User: What is the target, and where does the binder sit on it?

Target sequence: MSLQISLHIQERLEKGKSAQLMQMEASSFFHYLEREMSCTDKVYISKKRMFFYCDQVRYDYKLNGNYIVREVDSKGWIEVCLYVKEFDISPTPGGIKIKLIMQRGTTKWQAQTILAYSL

Starting binder: NKQARRRARLARLKKRLAQAIRIFRALLKFGPDDEILLALEPTGRFIFELIEDIRETEREIREGEEAEAQ

Predicted starting complex, target first:
Amino acid sequence: MSLQISLHIQERLEKGKSAQLMQMEASSFFHYLEREMSCTDKVYISKKRMFFYCDQVRYDYKLNGNYIVREVDSKGWIEVCLYVKEFDISPTPGGIKIKLIMQRGTTKWQAQTILAYSL
Amino acid sequence: NKQARRRARLARLKKRLAQAIRIFRALLKFGPDDEILLALEPTGRFIFELIEDIRETEREIREGEEAEAQ
């Protein structure tokens, strides 16, 4: 196998790996966010940021550099989704729509979902 | 209505579970590197949590059906 063919195969495997890691990050984020939204019927949306209240506790999710951070009552923060370049949120009937543009190394990925209120 | 929302949620959870399982299998095929090994445990944990959420949602649907039958 020529060196050029070997490097091409290695590049394709690395792109496949990156896509799987990014898809996992997005899927986990969407799921845990939807669970946390279960106690509310209103999400406040601004550019690169959303927040809502659950039993008077404020939950913030915002894009910070290349990751989404979660804050609870403006105390502490944890990274909840890596590899994020864009965090687009819009309202839908009964919930919100989220679109992520993601990048890991040279690989780009897009993930989107609709998340529903439980109330 | 609440039952329609629960059924829609169940469908989303099942899609997420199927995707998570496919990702887990794909990660196993890439061979051992530090990044893959670090991703396996959280992916496995996520799969278990999805299964729990699916079971709970199925229970809620079943209880709603029983309440409507009364």

Advisor: The target is a bacterial Pleckstrin homology domain-containing protein from Ammoniphilus sp. CFH 90114, or possibly one domain of it. The site is mostly its helical surface from L13 to R35, with R104 and the tail from Y117 to L119 nearby. The 70-residue minibinder meets it with two helices and the loop between them. All structures and outcomes here come from a structural model, so they are plausible predictions that no experiment has checked.

User: Each step modifies the best design so far, the baseline. The first is F46Y, in the binder's second helix, where phenylalanine lies against target M24, S27, S28, H31 and Y32. What happens?

Advisor: Predicted affinity is lower, so the baseline stays. Tyrosine hydrogen-bonds to the backbone of target S27 but loses S28 and Y32. Accommodating the hydroxyl probably shifts the ring from its seat.

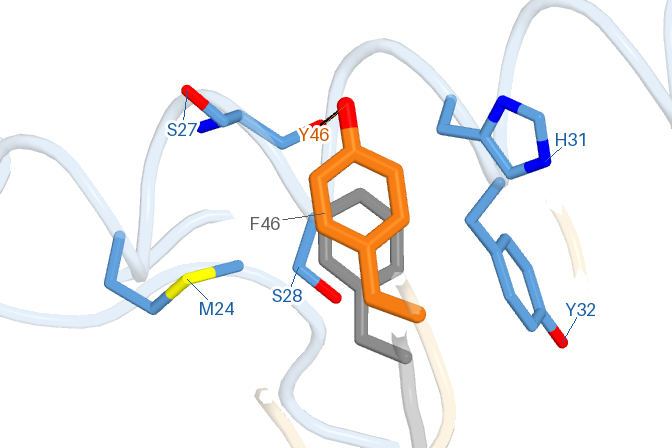
F46Y beside target M24, S27, S28, H31 and Y32, with the old side chain in gray, the new in orange and target residues in blue. Dashes in these pictures mark polar contacts in a single prediction; some don't hold up in repeat predictions, and the text doesn't count them.

User: What about Q19H+L50G? Binder Q19, in the first helix, hydrogen-bonds to target Q23 and S27, while L50, in the second, rests on target H31.

Advisor: The pair comes out far behind in the prediction, and the model cannot place the binder reliably. Histidine may miss glutamine's hydrogen bonds, and glycine removes a side chain and loosens helices. Either could be responsible.

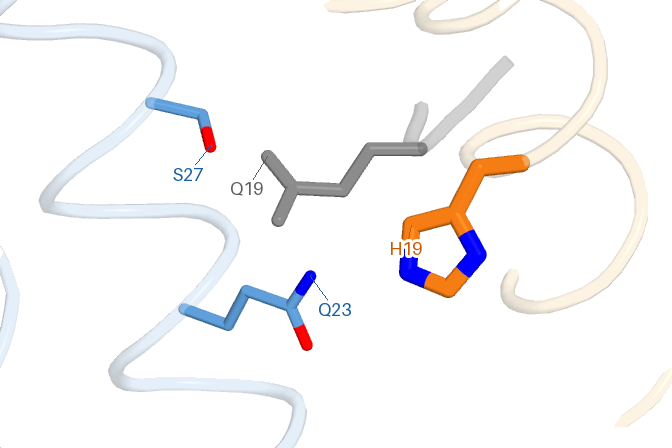
Q19H with target Q23 and S27.

User: And R5L+F46A? Binder R5, early in the first helix, only grazes the target's tail, and F46 has the broad contact already described.

Advisor: This is predicted to be harmful, and the binder's position becomes uncertain. Alanine cannot cover the surface the ring covers, although R5L may contribute too.

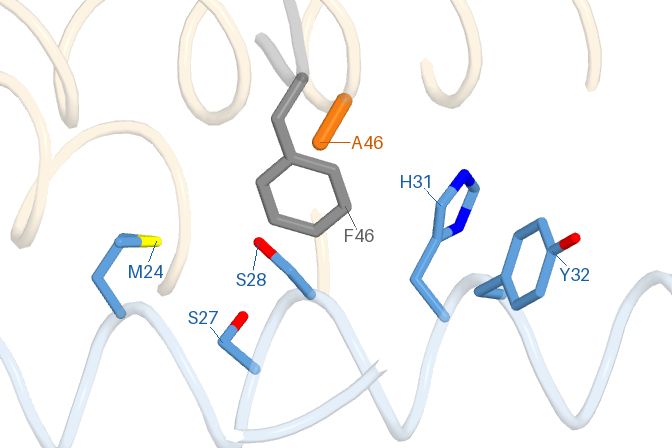
F46A with target M24, S27, S28, H31 and Y32.

User: Next is L27H+E35Y. Binder L27, in the first helix, brushes target Q20 and L21. Binder E35, in the second, forms salt bridges with target K17 and R104.

Advisor: The predicted effect is strongly negative, with no dependable arrangement of the complex. Tyrosine lacks the charge that suits those basic residues, a plausible cause, but the polar histidine could also matter.

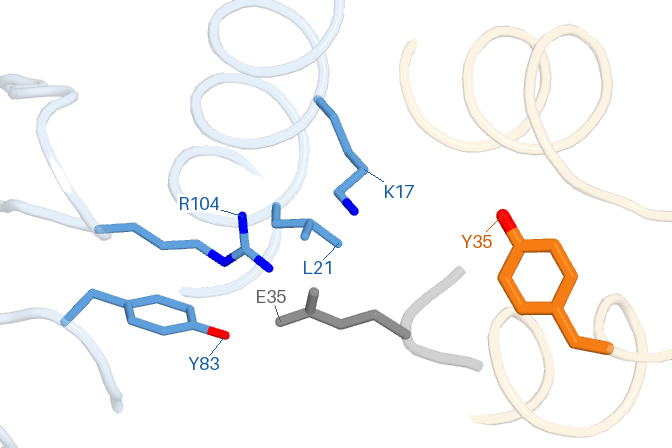
E35Y laid onto the baseline's pose, with target K17, L21, Y83 and R104.

User: How does R5K+E35F fare, changing the binder's light touch on the tail and those same salt bridges?

Advisor: Predicted affinity is much lower, and the model settles on no clear placement. Lysine keeps the positive charge, whereas phenylalanine removes the negative one. That again suggests the acid matters, without isolating it.

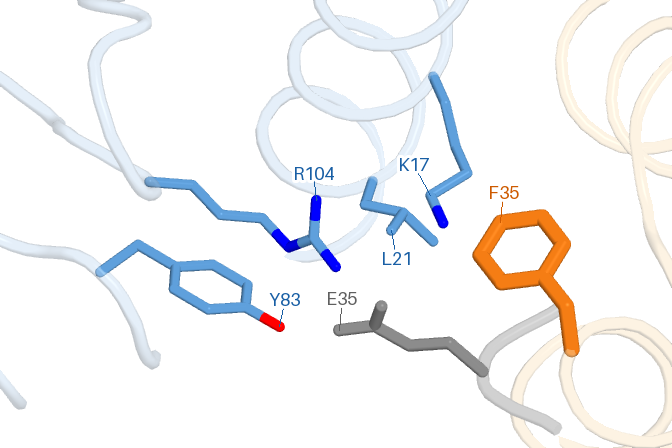
E35F laid onto the baseline's pose, with target K17, L21, Y83 and R104.

User: What does D53H do? This aspartate in the binder's second helix hydrogen-bonds to target H31.

Advisor: Alone, it is predicted to be very harmful, leaving the docking unresolved. A small acid probably suits the spot beside target H31 and positively charged R35 better than a bulkier, mostly neutral ring.

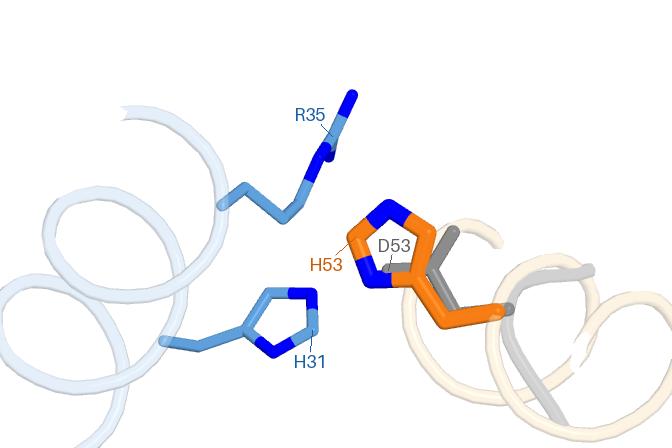
D53H laid onto the baseline's pose, with target H31 and R35.

User: Consider R5Q+L50P, at the binder residues that skim the target's tail and lean on its H31.

Advisor: They come out far behind in the prediction, without a trustworthy bound structure. Proline lacks a backbone NH and may distort the second helix, though the charge lost at position 5 is another candidate.

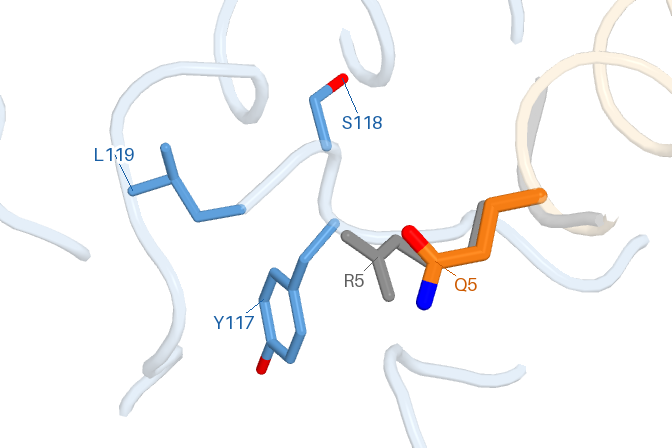
R5Q laid onto the baseline's pose, with target Y117, S118 and L119.

User: And R5I+A26P? Binder R5 hardly reaches the tail, and A26, late in the first helix, sits against target Q20.

Advisor: The predicted effect is sharply negative, and the binder has no reliable position. Proline could disturb the helix, and isoleucine offers the tail no side-chain hydrogen bond. Their shares cannot be separated, and the starting design remains the baseline.

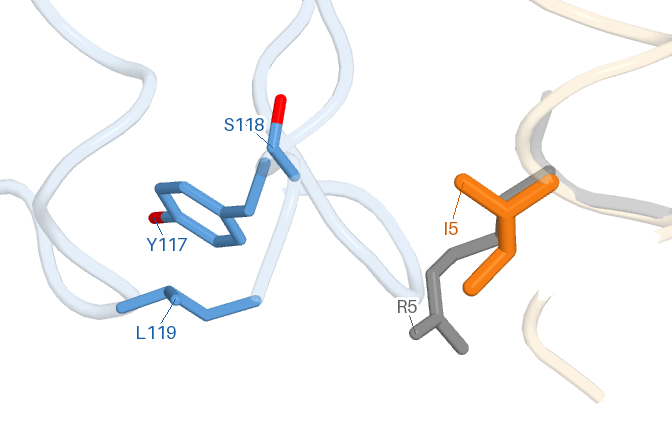
R5I laid onto the baseline's pose, with target Y117, S118 and L119.

User: What about R5K+R9Y? Binder R5 has its faint tail contact, and R9, a helical turn along, has no steady target partner.

Advisor: Predicted affinity is much higher, and this becomes the baseline. Binder K5 hydrogen-bonds to the backbone of target Y117, and Y9 lies against target E34 and L119, although binder Q19 loses its packing with target Q23. Together they seem to anchor a loosely engaged end of the helix, but neither can take sole credit.

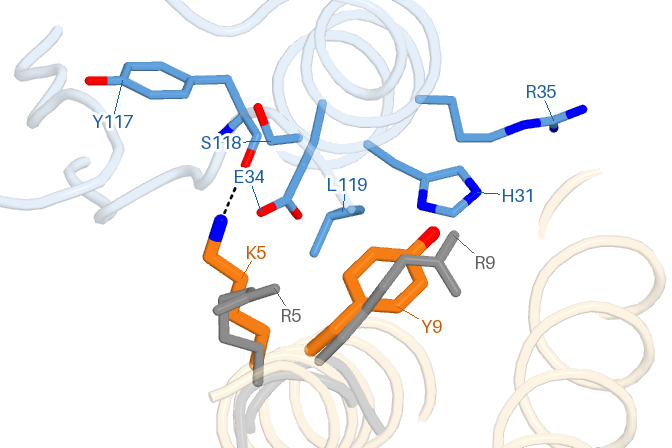
R5K+R9Y with target H31, E34, R35, Y117, S118 and L119.

User: Next is R16E+I23T, both in the first helix. Binder R16 rests on and hydrogen-bonds to target H31 and forms a salt bridge with E34. Binder I23 contacts target Q23 and M24.

Advisor: The combination is predicted to be highly harmful, and no convincing complex emerges. Glutamate would face the like charge of target E34, while threonine offers M24 less hydrophobic surface. Both may contribute.

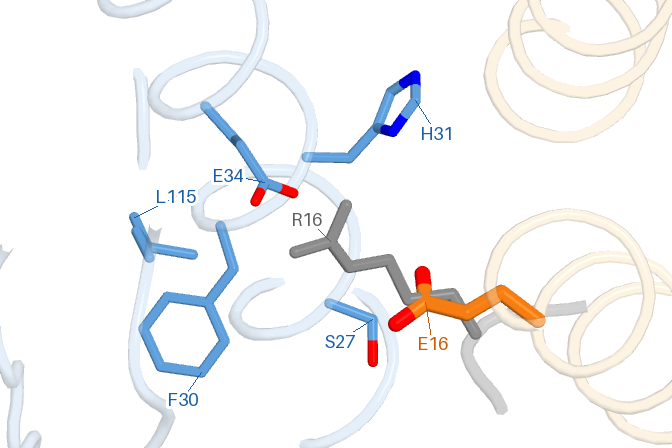
R16E with target S27, F30, H31, E34 and L115.

User: What happens with P42E? This proline in the binder's second helix makes no consistent target contact.

Advisor: It comes out far behind in the prediction, with the binder's placement in doubt. The contacts do not explain why.

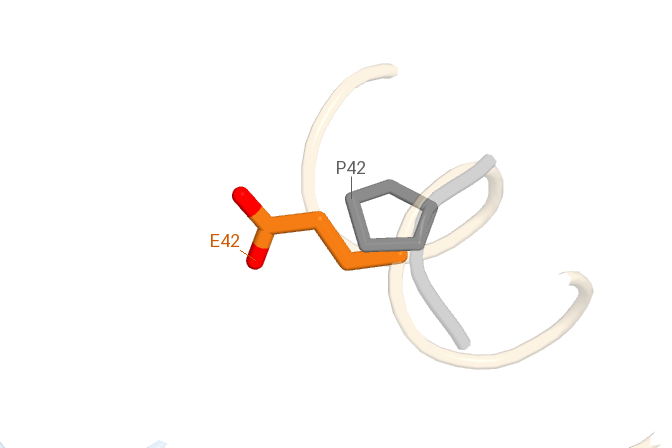
P42E laid onto the baseline's pose, with no target residue close enough to draw.

User: And P42I, replacing the same unengaged proline?

Advisor: The predicted effect is positive, so P42I joins R5K+R9Y in the baseline. Isoleucine just reaches target M24, and binder E35 gains packing against target K17. Given the glutamate result, removing proline is not enough. A hydrophobic side chain may suit the edge of the M24 patch, though so light a contact is thin evidence.

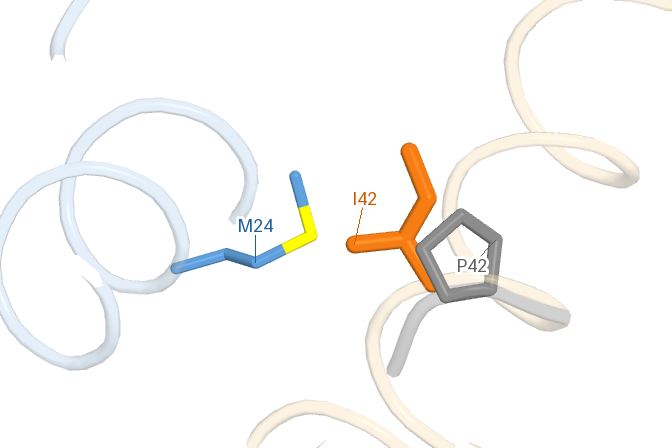
P42I with target M24.

User: How about F46Q? In this baseline, the binder's ring lies against target S27, S28, H31 and Y32.

Advisor: Predicted affinity is lower, so phenylalanine stays. Glutamine hydrogen-bonds to the side chain and backbone of target S27 and touches S28, but gives up H31 and Y32. Binder R16 and E49 also lose their respective hydrogen bonds to those residues. As with tyrosine, new polar bonding apparently cannot replace the phenyl ring's fit.

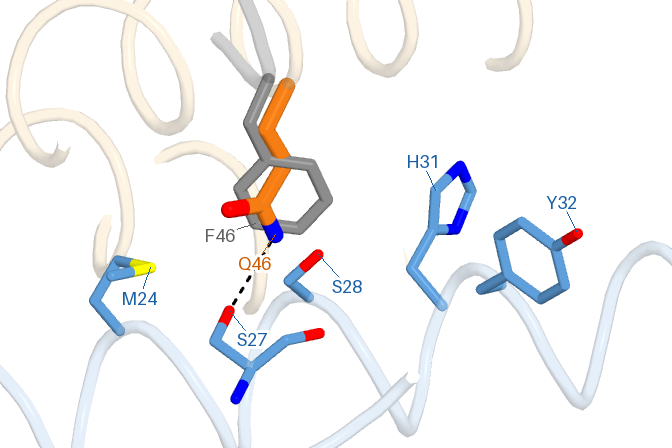
F46Q with target M24, S27, S28, H31 and Y32.

User: What of I23Y+A26P? Binder I23 sits on target Q23 and M24, and A26 on target Q20.

Advisor: The pair is predicted to be very harmful. Tyrosine contacts target Q20, L21 and M24, while proline scarcely meets Q20. Further along, binder F30 loses target G16, D33 loses its salt bridge to target K17, and E35 its packing there. The larger ring, the proline or both may displace the loop.

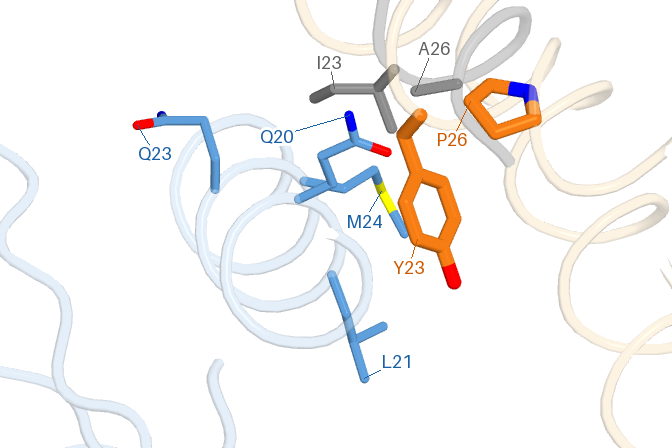
I23Y+A26P with target Q20, L21, Q23 and M24.

User: And L27F, where the binder's leucine now rests against target Q20?

Advisor: It is predicted to be harmless but brings no clear gain, so the baseline is unchanged. Phenylalanine keeps target Q20 and adds L21. There seems to be room for a larger hydrophobic group, with little reward.

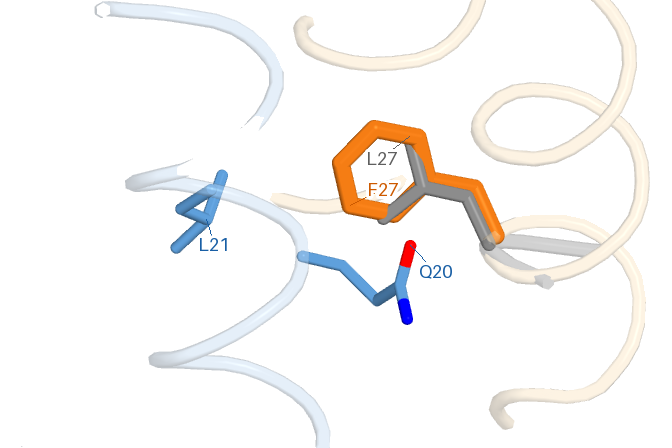
L27F with target Q20 and L21.

User: What does K5L do? The binder's lysine now hydrogen-bonds to the backbone of target Y117 and S118.

Advisor: Predicted affinity is much lower, the model cannot position the binder with confidence, and lysine stays. Leucine has no side-chain donor for backbone carbonyls. This single substitution suggests that lysine helps hold the tail, without showing how much of the earlier gain belongs to binder Y9.

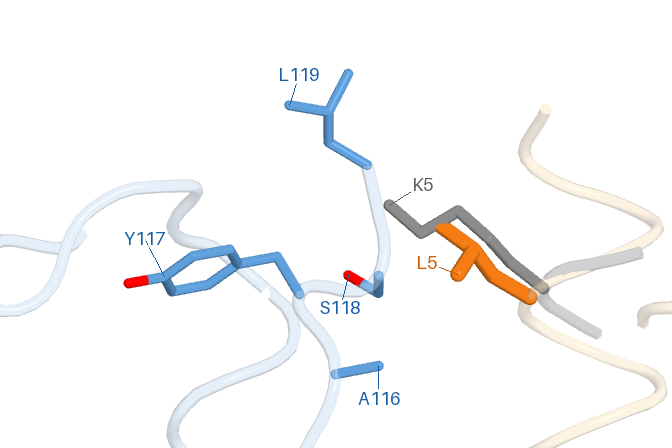
K5L with target A116, Y117, S118 and L119.

User: How does F30L+L50V fare? Binder F30, in the loop, covers target L13, G16 and K17, and L50 touches target H31.

Advisor: It comes out about level in the prediction and is not carried forward. Leucine keeps target L13 and K17 but loses G16, and valine still reaches H31. Smaller hydrophobic side chains appear adequate, at least in this combination.

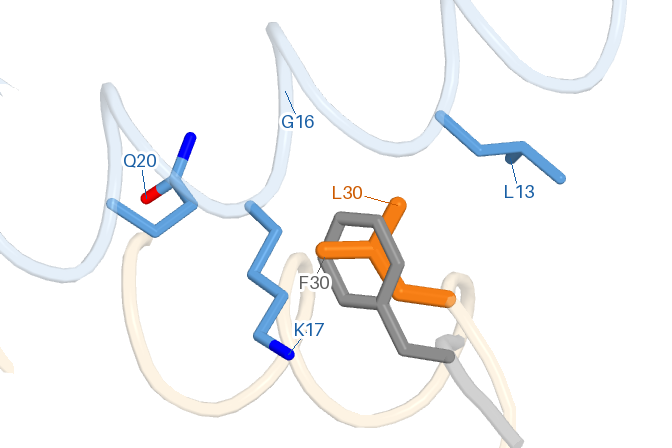
F30L with target L13, G16, K17 and Q20.

User: Which design is best overall?

Advisor: The one carrying R5K+R9Y+P42I. Its predicted affinity is much higher than the starting design's, and the model is confident in its interface.

Final binder: NKQAKRRAYLARLKKRLAQAIRIFRALLKFGPDDEILLALEITGRFIFELIEDIRETEREIREGEEAEAQ

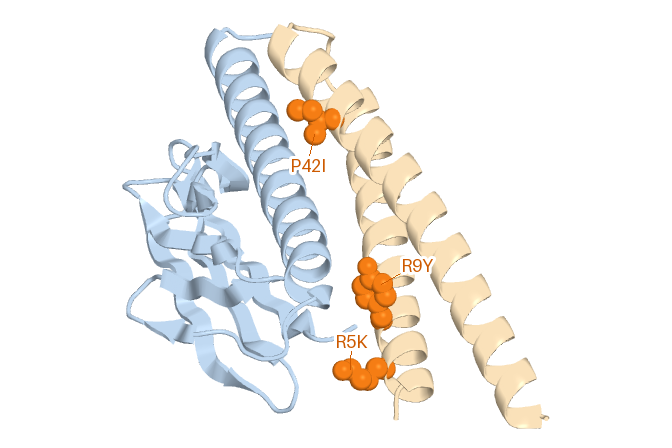
The whole final complex, with the target in pale blue, the binder in pale orange and side chains that differ from the start as orange spheres.

User: So what does this target want from a binder?

Advisor: The predictions favor a hydrophobic center with polar anchors around it. In the center, they favor binder F46 against target S27, S28, H31 and Y32, with I23 and I42 near target M24. At the target's tail, they favor binder K5 bonding to the backbone, alongside the aromatic Y9 against target E34 and L119.

The favored charges complement the target's: binder R12 and R16 face target E34, binder D33 and E35 face target K17, with E35 also reaching R104, and binder E49 and D53 face target R35. Of these, only D53 is tested alone. Binder Q19 adds a hydrogen bond to target S27, and positions 27, 30 and 50 seem to tolerate some change in hydrophobic size.

The predictions argue against leucine at binder position 5, glutamate at 42, tyrosine or glutamine at 46, and histidine at 53. Less directly, from paired substitutions, they discourage reversing the charge at 16, removing the acid at 35, shrinking 46 to alanine, and placing proline at 26 or proline or glycine at 50.